A tryptophan in a loop near the target's C-terminus stands out at this site, surrounded by framework and CDR side chains of a nanobody. The target is an HTH iclR-type domain-containing protein from Streptosporangiaceae.

Target sequence: MAMSEERSPDVQALSDADTRVYEAVAGLAVDGRTATVEEVVQATALPEDAVRRSVATLAEAGWLEEDGGAYALGPHDWGVDR

Starting nanobody: QVQLQESGGGLVQPGGSLRLSCAASGFTISDYEMNWVRQAPEKGLEWVSAIFRLSGKPYYKDSVKGRFTVSRDNAKNTLYLQMNSLKPEDAAQYYCAKPDLSYEGPKYYRGQGTQVTVSS

Co-folded model of the target and the binder:
């Protein structure tokens, strides 16, 4: 059932760093690969500790899913509340 | 309010071409990862293509590489999917999709879709 508003006023947008990490993982995922922390560090040029915090945060939120020490996209929900 | 309107679908023979359009309002398409997804009658939604905000590079599902081209026209705030060498397996309702990048988790906005039918 669609809603007229797409987001709660208090919903926090992803930080730029988290967005960059997500996009790095997504890029590898579209080629059928999972992403290691090292690969994300190389793709984003972020410090390793920042990448580790980011992938953990994104996995908790459902954007990513950990797979054997690497990361893939979480379950996709292409249906949007409208 | 975010709105997406797909158009340009139709009936085409195998090997034919179509160009889909996705007119966006309520946001600037170049600020977001923009996606094409499709749904065939007996299947769930399937990701087809993306153009990422940061890299600006297009990405494609393997089965459409070399046949489909995603692009955007920022002046018209419109995303495109040029589909060449169409196959029966490409027949689907096609949607463009914009992520709602938030800590509530993955949500995507999409429009009503546009139908692509491939038959002899």
């Amino acid at each position: 059932m669609a809603m007229s508003e797409e987001r709660s006023p208090d919903v926090q947008a992803l930080s730029d760093a988290d967005t960059r990490v997500y996009e790095a993982v997504a890029g590898l995922a579209v080629d059928g690969r999972t992403a290691t922390v090292e690969e994300v560090v190389q793709a984003t040029a972020l410090p390793e500790d920042a990448v580790r915090r980011s992938v953990a945060t994104l996995a908790e939120a459902g954007w990513l899913e950990e797979d054997g020490g690497a990361y893939a996209l979480g379950p996709h929900d292409w249906g949007v509340d409208r | 309010q975010v709105q997406l309107q797909e158009s340009g679908g139709g009936l085409v023979q195998p090997g034919g071409s179509l160009r889909l359009s996705c007119a966006a309002s309520g946001f600037t398409i170049s600020d977001y990862e923009m996606n094409w997804v499709r749904q065939a009658p007996e299947k769930g939604l399937e990701w087809v293509s993306a153009i990422f905000r940061l890299s600006g590079k297009p990405y494609y599902k393997d089965s459409v590489k070399g046949r489909f081209t995603v692009s955007r026209d920022n002046a018209k705030n419109t995303l495109y999917l040029q589909m060449n060498s169409l196959k029966p397996e490409d027949a689907a309702q096609y949607y463009c999709a914009k992520p709602d990048l938030s800590y509530e988790g993955p949500k995507y906005y999409r429009g009503q879709g546009t139908q692509v039918t491939v038959s002899s």

Every structure and binding effect here is computed, not measured. Residues are numbered sequentially along each chain, without an antibody scheme. That tryptophan is target W78, while the binder's CDR2 faces the helix bearing target E23 and its CDR3 runs past target L14 and W63. Each mutant is built on the reference, the best design so far, and its changes are kept only if it does better.

If you tried Y103V in CDR3, what would you anticipate for binding? A predicted decline. The tyrosine lies against target Q12, A13, L14 and T57 and hydrogen-bonds to D18 and the S15 backbone. Valine keeps only the packing and backbone bond with Q12, probably because it is too short to reach the rest.

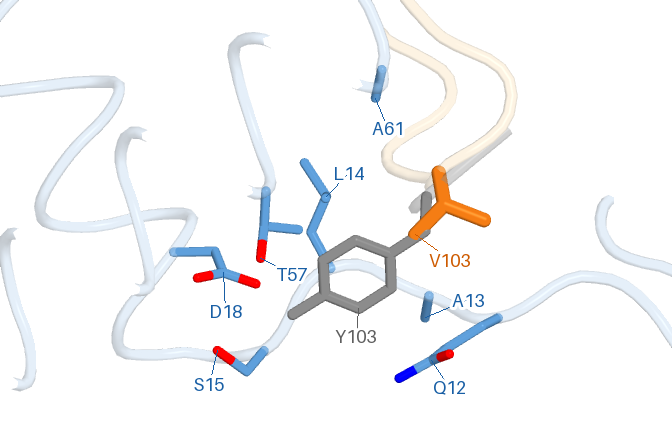
Y103V appears among target Q12, L14, S15 and D18, with the old side chain gray, the new one orange and the target blue. Dashes in these pictures mark polar contacts in a single prediction; the discussion ignores those that don't recur across predictions.

If we introduced R53D/S102T/E104S, should we expect improvement? Yes, and this mutant becomes the reference. In CDR3, threonine keeps the backbone bond to target W63 and adds packing against V11 and Q12, while binder S104 only grazes the target. In CDR2, D53 trades a salt bridge with target D16 for a like charge near E23. The added packing may outweigh that, but no change is isolated.

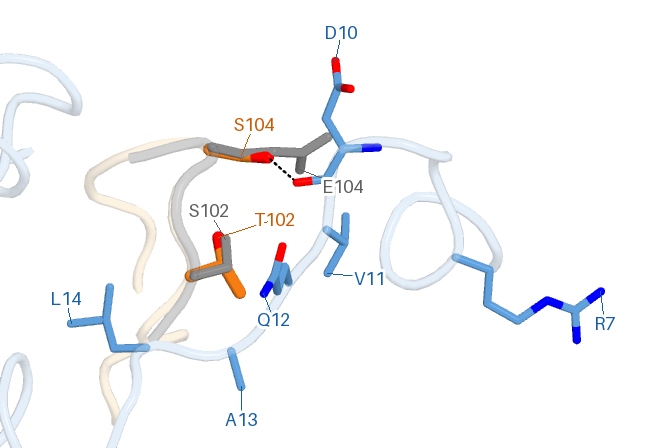
S102T/E104S is shown beside target D10, V11 and Q12.

How does Y103P/G105E/Y108P look for binding? Very poor, by prediction, with no reliable placement of the binder. These CDR3 changes remove both Y103 and the tyrosine that hydrogen-bonds to target Y22 and H76 and rests against W63 and W78. Two new prolines may also distort the loop.

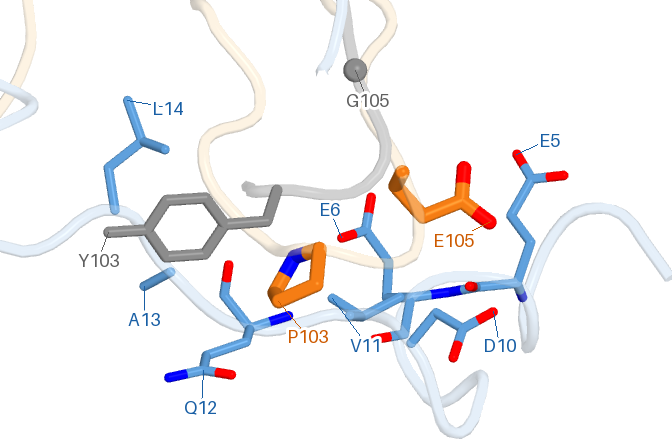
Y103P/G105E is overlaid on the reference pose near target V11, Q12 and L14.

How does Y59G/L101M compare with the reference in predicted affinity? It matches closely and is not kept. Methionine in CDR3 preserves leucine's contacts with target L14, Y22 and W63. Glycine in CDR2 gives up packing against target G27 and V30, perhaps offset by a new salt bridge from binder K57 to target D31.

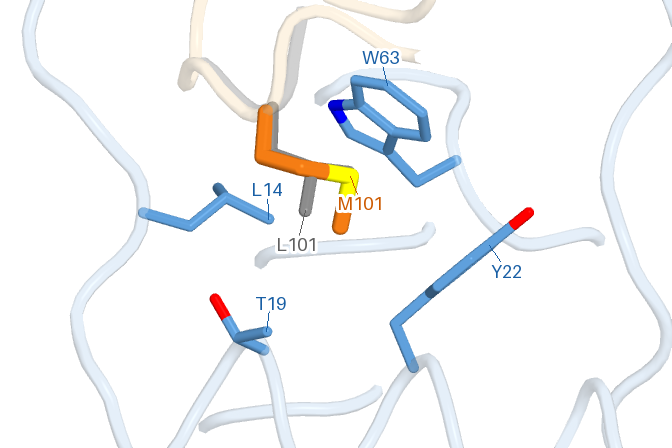
L101M sits among target L14, T19, Y22 and W63.

What impact does D100K have on binding strength? Essentially none is predicted. Either side chain at this CDR3 position merely brushes target W63, which may be why reversing the charge matters so little.

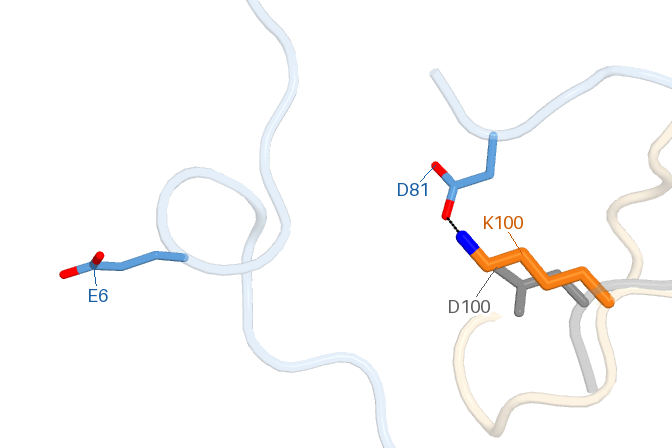
D100K is drawn with target E6 and D81.

Should L54R be avoided? Not necessarily; it is modelled as neutral. The CDR2 leucine rests against target E23, whereas arginine hardly meets it and forms no salt bridge despite its complementary charge.

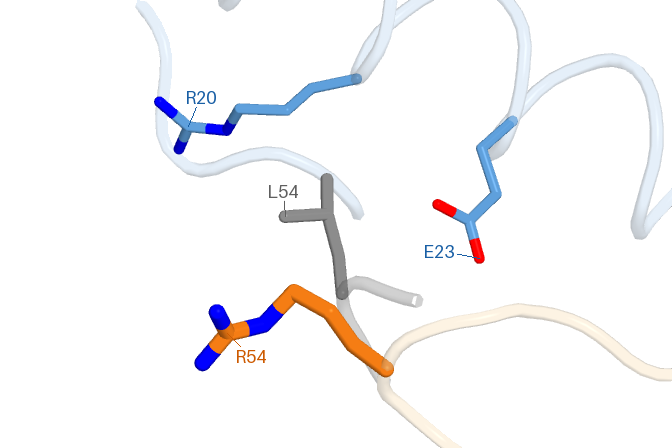
L54R appears beside target R20 and E23.

What would you anticipate from P106V/Y108K? A steep predicted decline, with no dependable binding geometry. In the reference, the CDR3 proline fits against target G62, W63 and H76, and the tyrosine spans W63, H76 and W78. Losing either ring could be responsible.

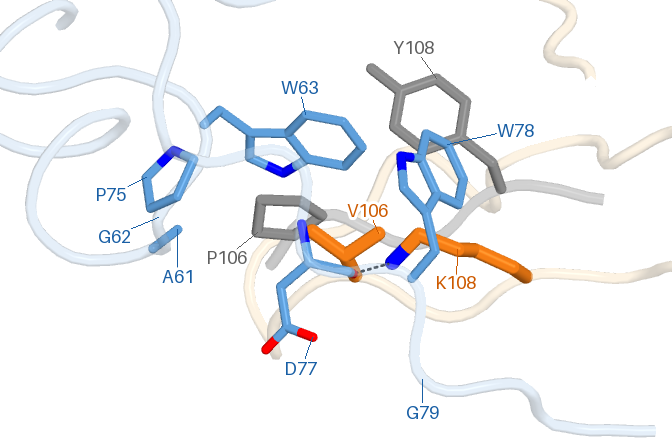
P106V/Y108K is shown near target G62, W63 and W78.

Should we expect P106R to improve the binder? No, expect a decline. Arginine loses proline's contact with target G62 but adds hydrogen bonds to Y22, G74, H76 and D77. These contacts do not explain the result; proline's rigidity may help shape CDR3.

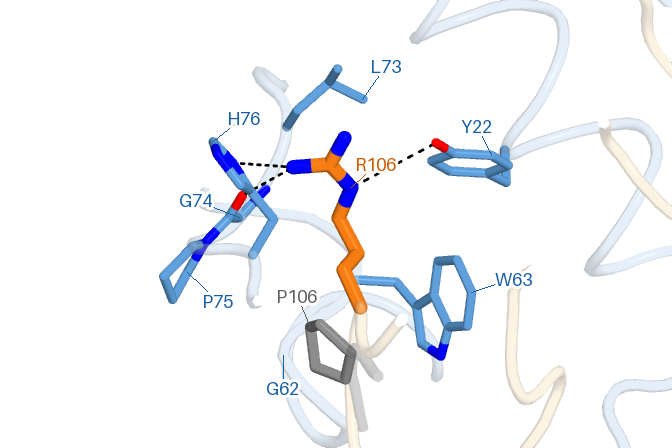
P106R lies among target Y22, W63, G74 and H76.

How does L101W/Y108V look? Predicted binding deteriorates sharply, and the binder's position becomes uncertain. Tryptophan may crowd leucine's place among target L14, Y22 and W63, while valine cannot supply tyrosine's side-chain hydrogen bonds. Their effects cannot be separated here.

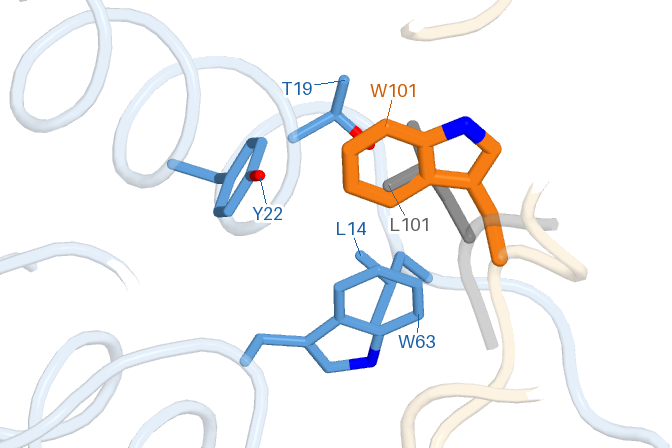
L101W is drawn with target L14, T19, Y22 and W63.

How does F52E/L54V compare with the reference? Its computed affinity falls far short. Phenylalanine's packing against target E23 and A26 gives way to a negative charge beside E23, a likely source of repulsion, and valine loses leucine's hold on that residue. The binder shifts, and its Y59 parts from target V30.

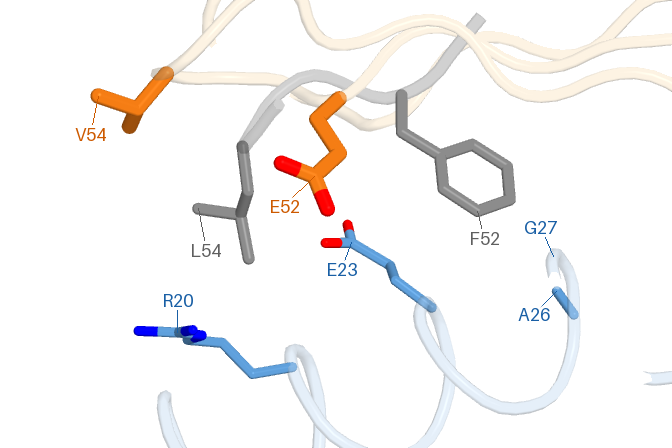
F52E/L54V faces target R20, E23, A26 and G27.

What does Y59F/Y108R do to binding strength? It is predicted to decrease. Phenylalanine retains target V30 but loses G27. Arginine still reaches target H76 and W78, but lacks tyrosine's bond to Y22 and its packing against W63, suggesting that a ring suits this aromatic patch better.

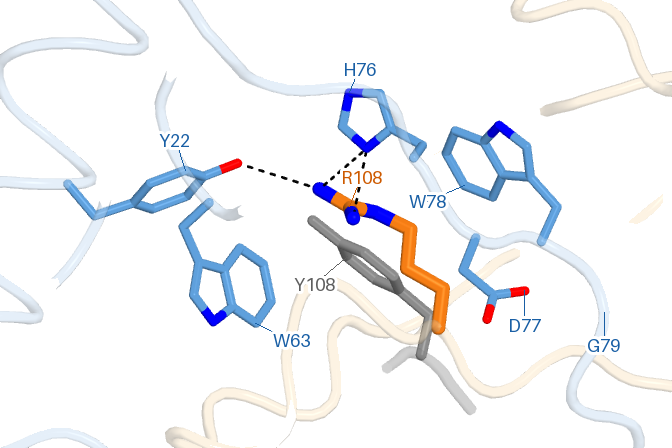
Y108R appears among target Y22, W63, H76 and W78.

Should F52R/L101W/Y109K be avoided? Yes, modelled binding drops. Arginine only skims target E23, where phenylalanine packs against E23 and A26. Tryptophan keeps leucine's contacts and adds target T19, though neighboring binder T102 loses target Q12. Position 109 makes no lasting contact either way. The lost packing is a plausible cause.

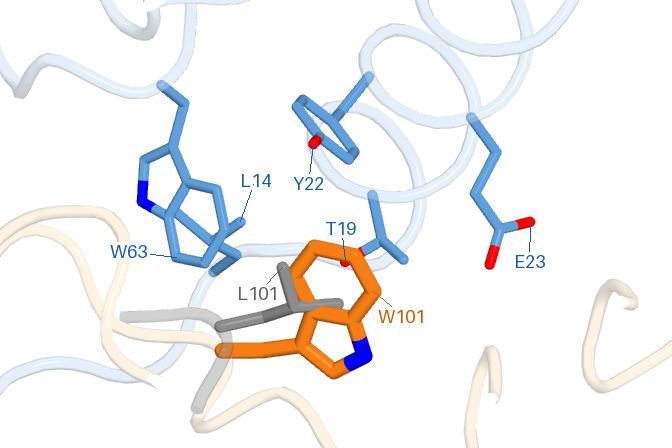
L101W is shown with target L14, T19, Y22, E23 and W63.

If you tried P99L/T102S in CDR3, what would you anticipate? A predicted improvement, which makes this the reference. Leucine settles against target W63, which proline only grazes. The restored serine gives up target V11 and Q12 but keeps its backbone bond to W63. Elsewhere, binder E33 meets target Y22, and the backbones of binder D53 and L54 bond to target E23, so the interface may seat better as a whole.

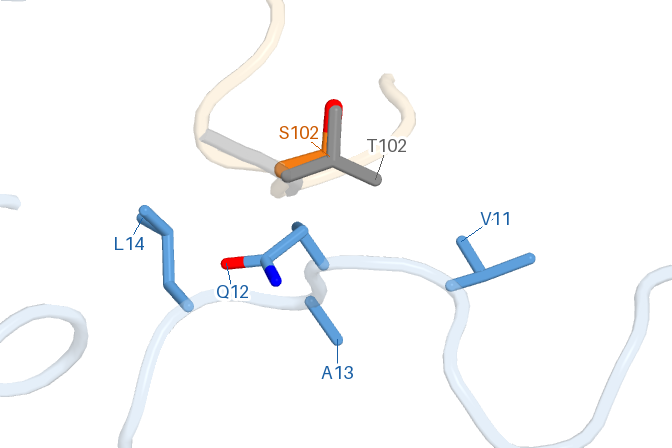
T102S sits beside target V11, Q12, A13 and L14.

If we introduced Y59S, should we expect improvement? Yes, and the change joins the reference. Serine gives up most of tyrosine's contact with target G27 and V30. Meanwhile, the salt bridge to target D31 passes from binder K65 to K61, and binder D62 also engages D31. A smaller side chain may let this stretch of framework approach more closely.

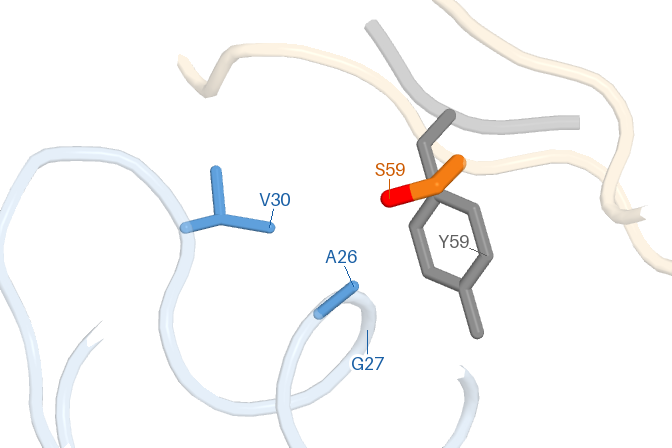
Y59S is drawn near target A26, G27 and V30.

How does L101V look for binding? Very poor; a large loss is predicted. Valine keeps the backbone bond to target L14 and packing against L14 and W63, but no longer reaches Y22. Binder D53 also loses its bond to target E23. Branching next to the backbone may fit badly here.

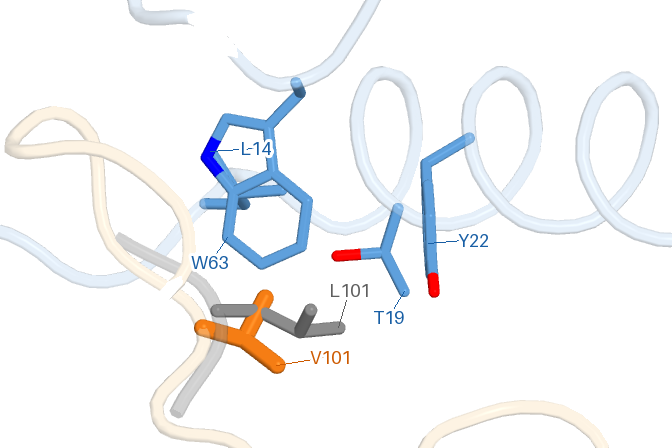
L101V lies among target L14, T19, Y22 and W63.

How does F52I/L101I/Y103I compare in expected affinity? It falls far below the reference, and no trustworthy complex emerges. The rings that meet the target's E23 helix and Q12 loop are both gone, and position 101 again branches next to the backbone. Any of these could contribute.

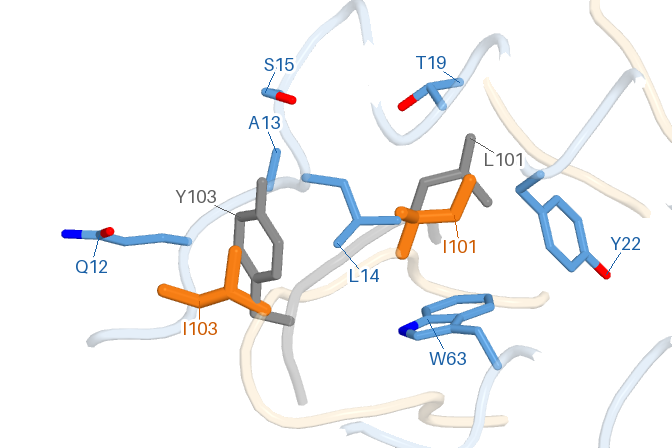
L101I/Y103I appears with target Q12, L14, Y22 and W63.

What is the impact of D53N/P106L? Computed binding strength decreases greatly. Asparagine keeps the backbone bond to target E23, while leucine retains W63 and exchanges G62 for H76. In CDR2, binder F52 loses target G27, binder L54 loses D16, and binder S55 loses a bond to E23. Either change could be responsible, though P106R also points to a need for proline.

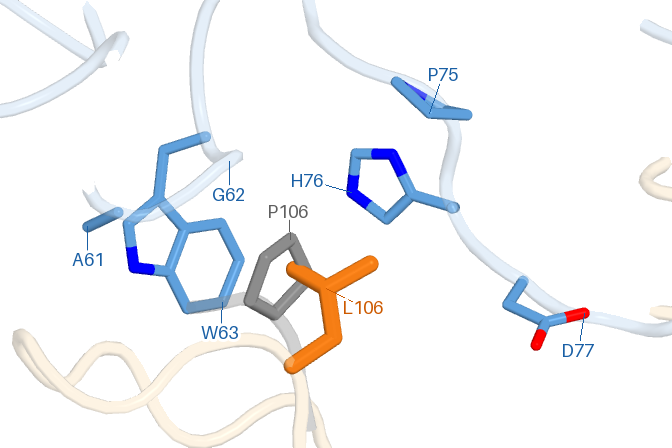
P106L is shown beside target G62, W63 and H76.

Should F52L/Y103W be avoided? Yes, predicted binding drops steeply, leaving the binder without a well-defined placement. Leucine lacks phenylalanine's flat face for the target helix, and the bulkier tryptophan lacks tyrosine's hydroxyl for bonding near target S15 and D18. Hydrophobic character alone seems insufficient for this pair.

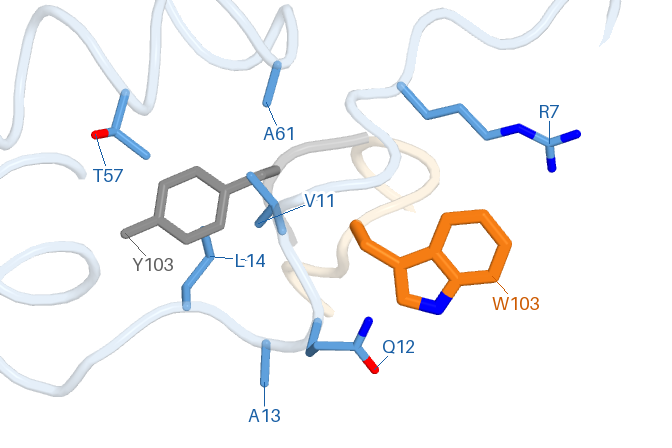
Y103W is drawn among target Q12, A13, L14 and T57.

What would you anticipate from L101N/S102R? Essentially no predicted change, so the reference stays. Asparagine keeps the backbone bond to target L14 but loses leucine's packing. Arginine adds contacts with target V11 and A13, albeit near positively charged R7, and binder L99 picks up target Y22. These gains may compensate.

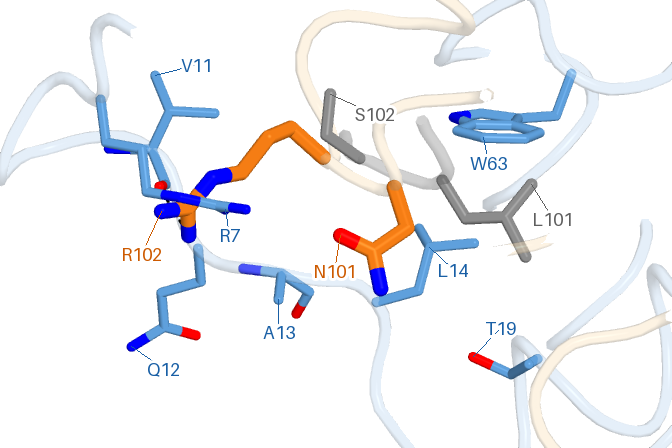
L101N/S102R appears near target R7, V11, L14 and W63.

The best design carries R53D/Y59S/P99L/E104S. It has a confidently modelled interface and is predicted to bind far better than the starting nanobody.

Final sequence: QVQLQESGGGLVQPGGSLRLSCAASGFTISDYEMNWVRQAPEKGLEWVSAIFDLSGKPSYKDSVKGRFTVSRDNAKNTLYLQMNSLKPEDAAQYYCAKLDLSYSGPKYYRGQGTQVTVSS

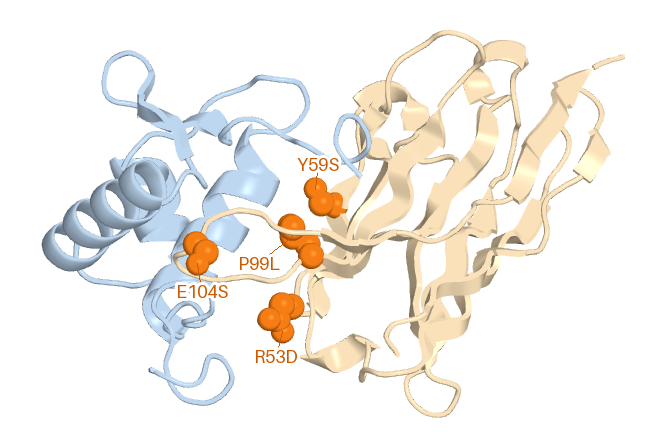
The whole complex shows the target in pale blue and the binder in pale orange, with side chains that differ from the start as orange spheres.

The predictions favor a binder that encloses target W78 with N35, V37, L45, W47, A97 and Y108, although only Y108 is varied, and always alongside other changes. In CDR3 they favor tyrosine at 103 for packing and hydrogen bonds from target Q12 to D18, and proline at 106 against target G62 and W63. Leucine suits 101 and appears useful at 99. Methionine and asparagine at 101 are each tolerated with a partner change, whereas valine alone is very costly.

In CDR2, the predictions favor serine at 59 and, judging from combined changes, phenylalanine at 52 against the target helix. Binder positions 54 and 100 accept a positive charge without benefit. They disfavor shrinking Y103, replacing P106, branching next to the backbone at 101, and combinations that strip the aromatic rings from 52 or 108.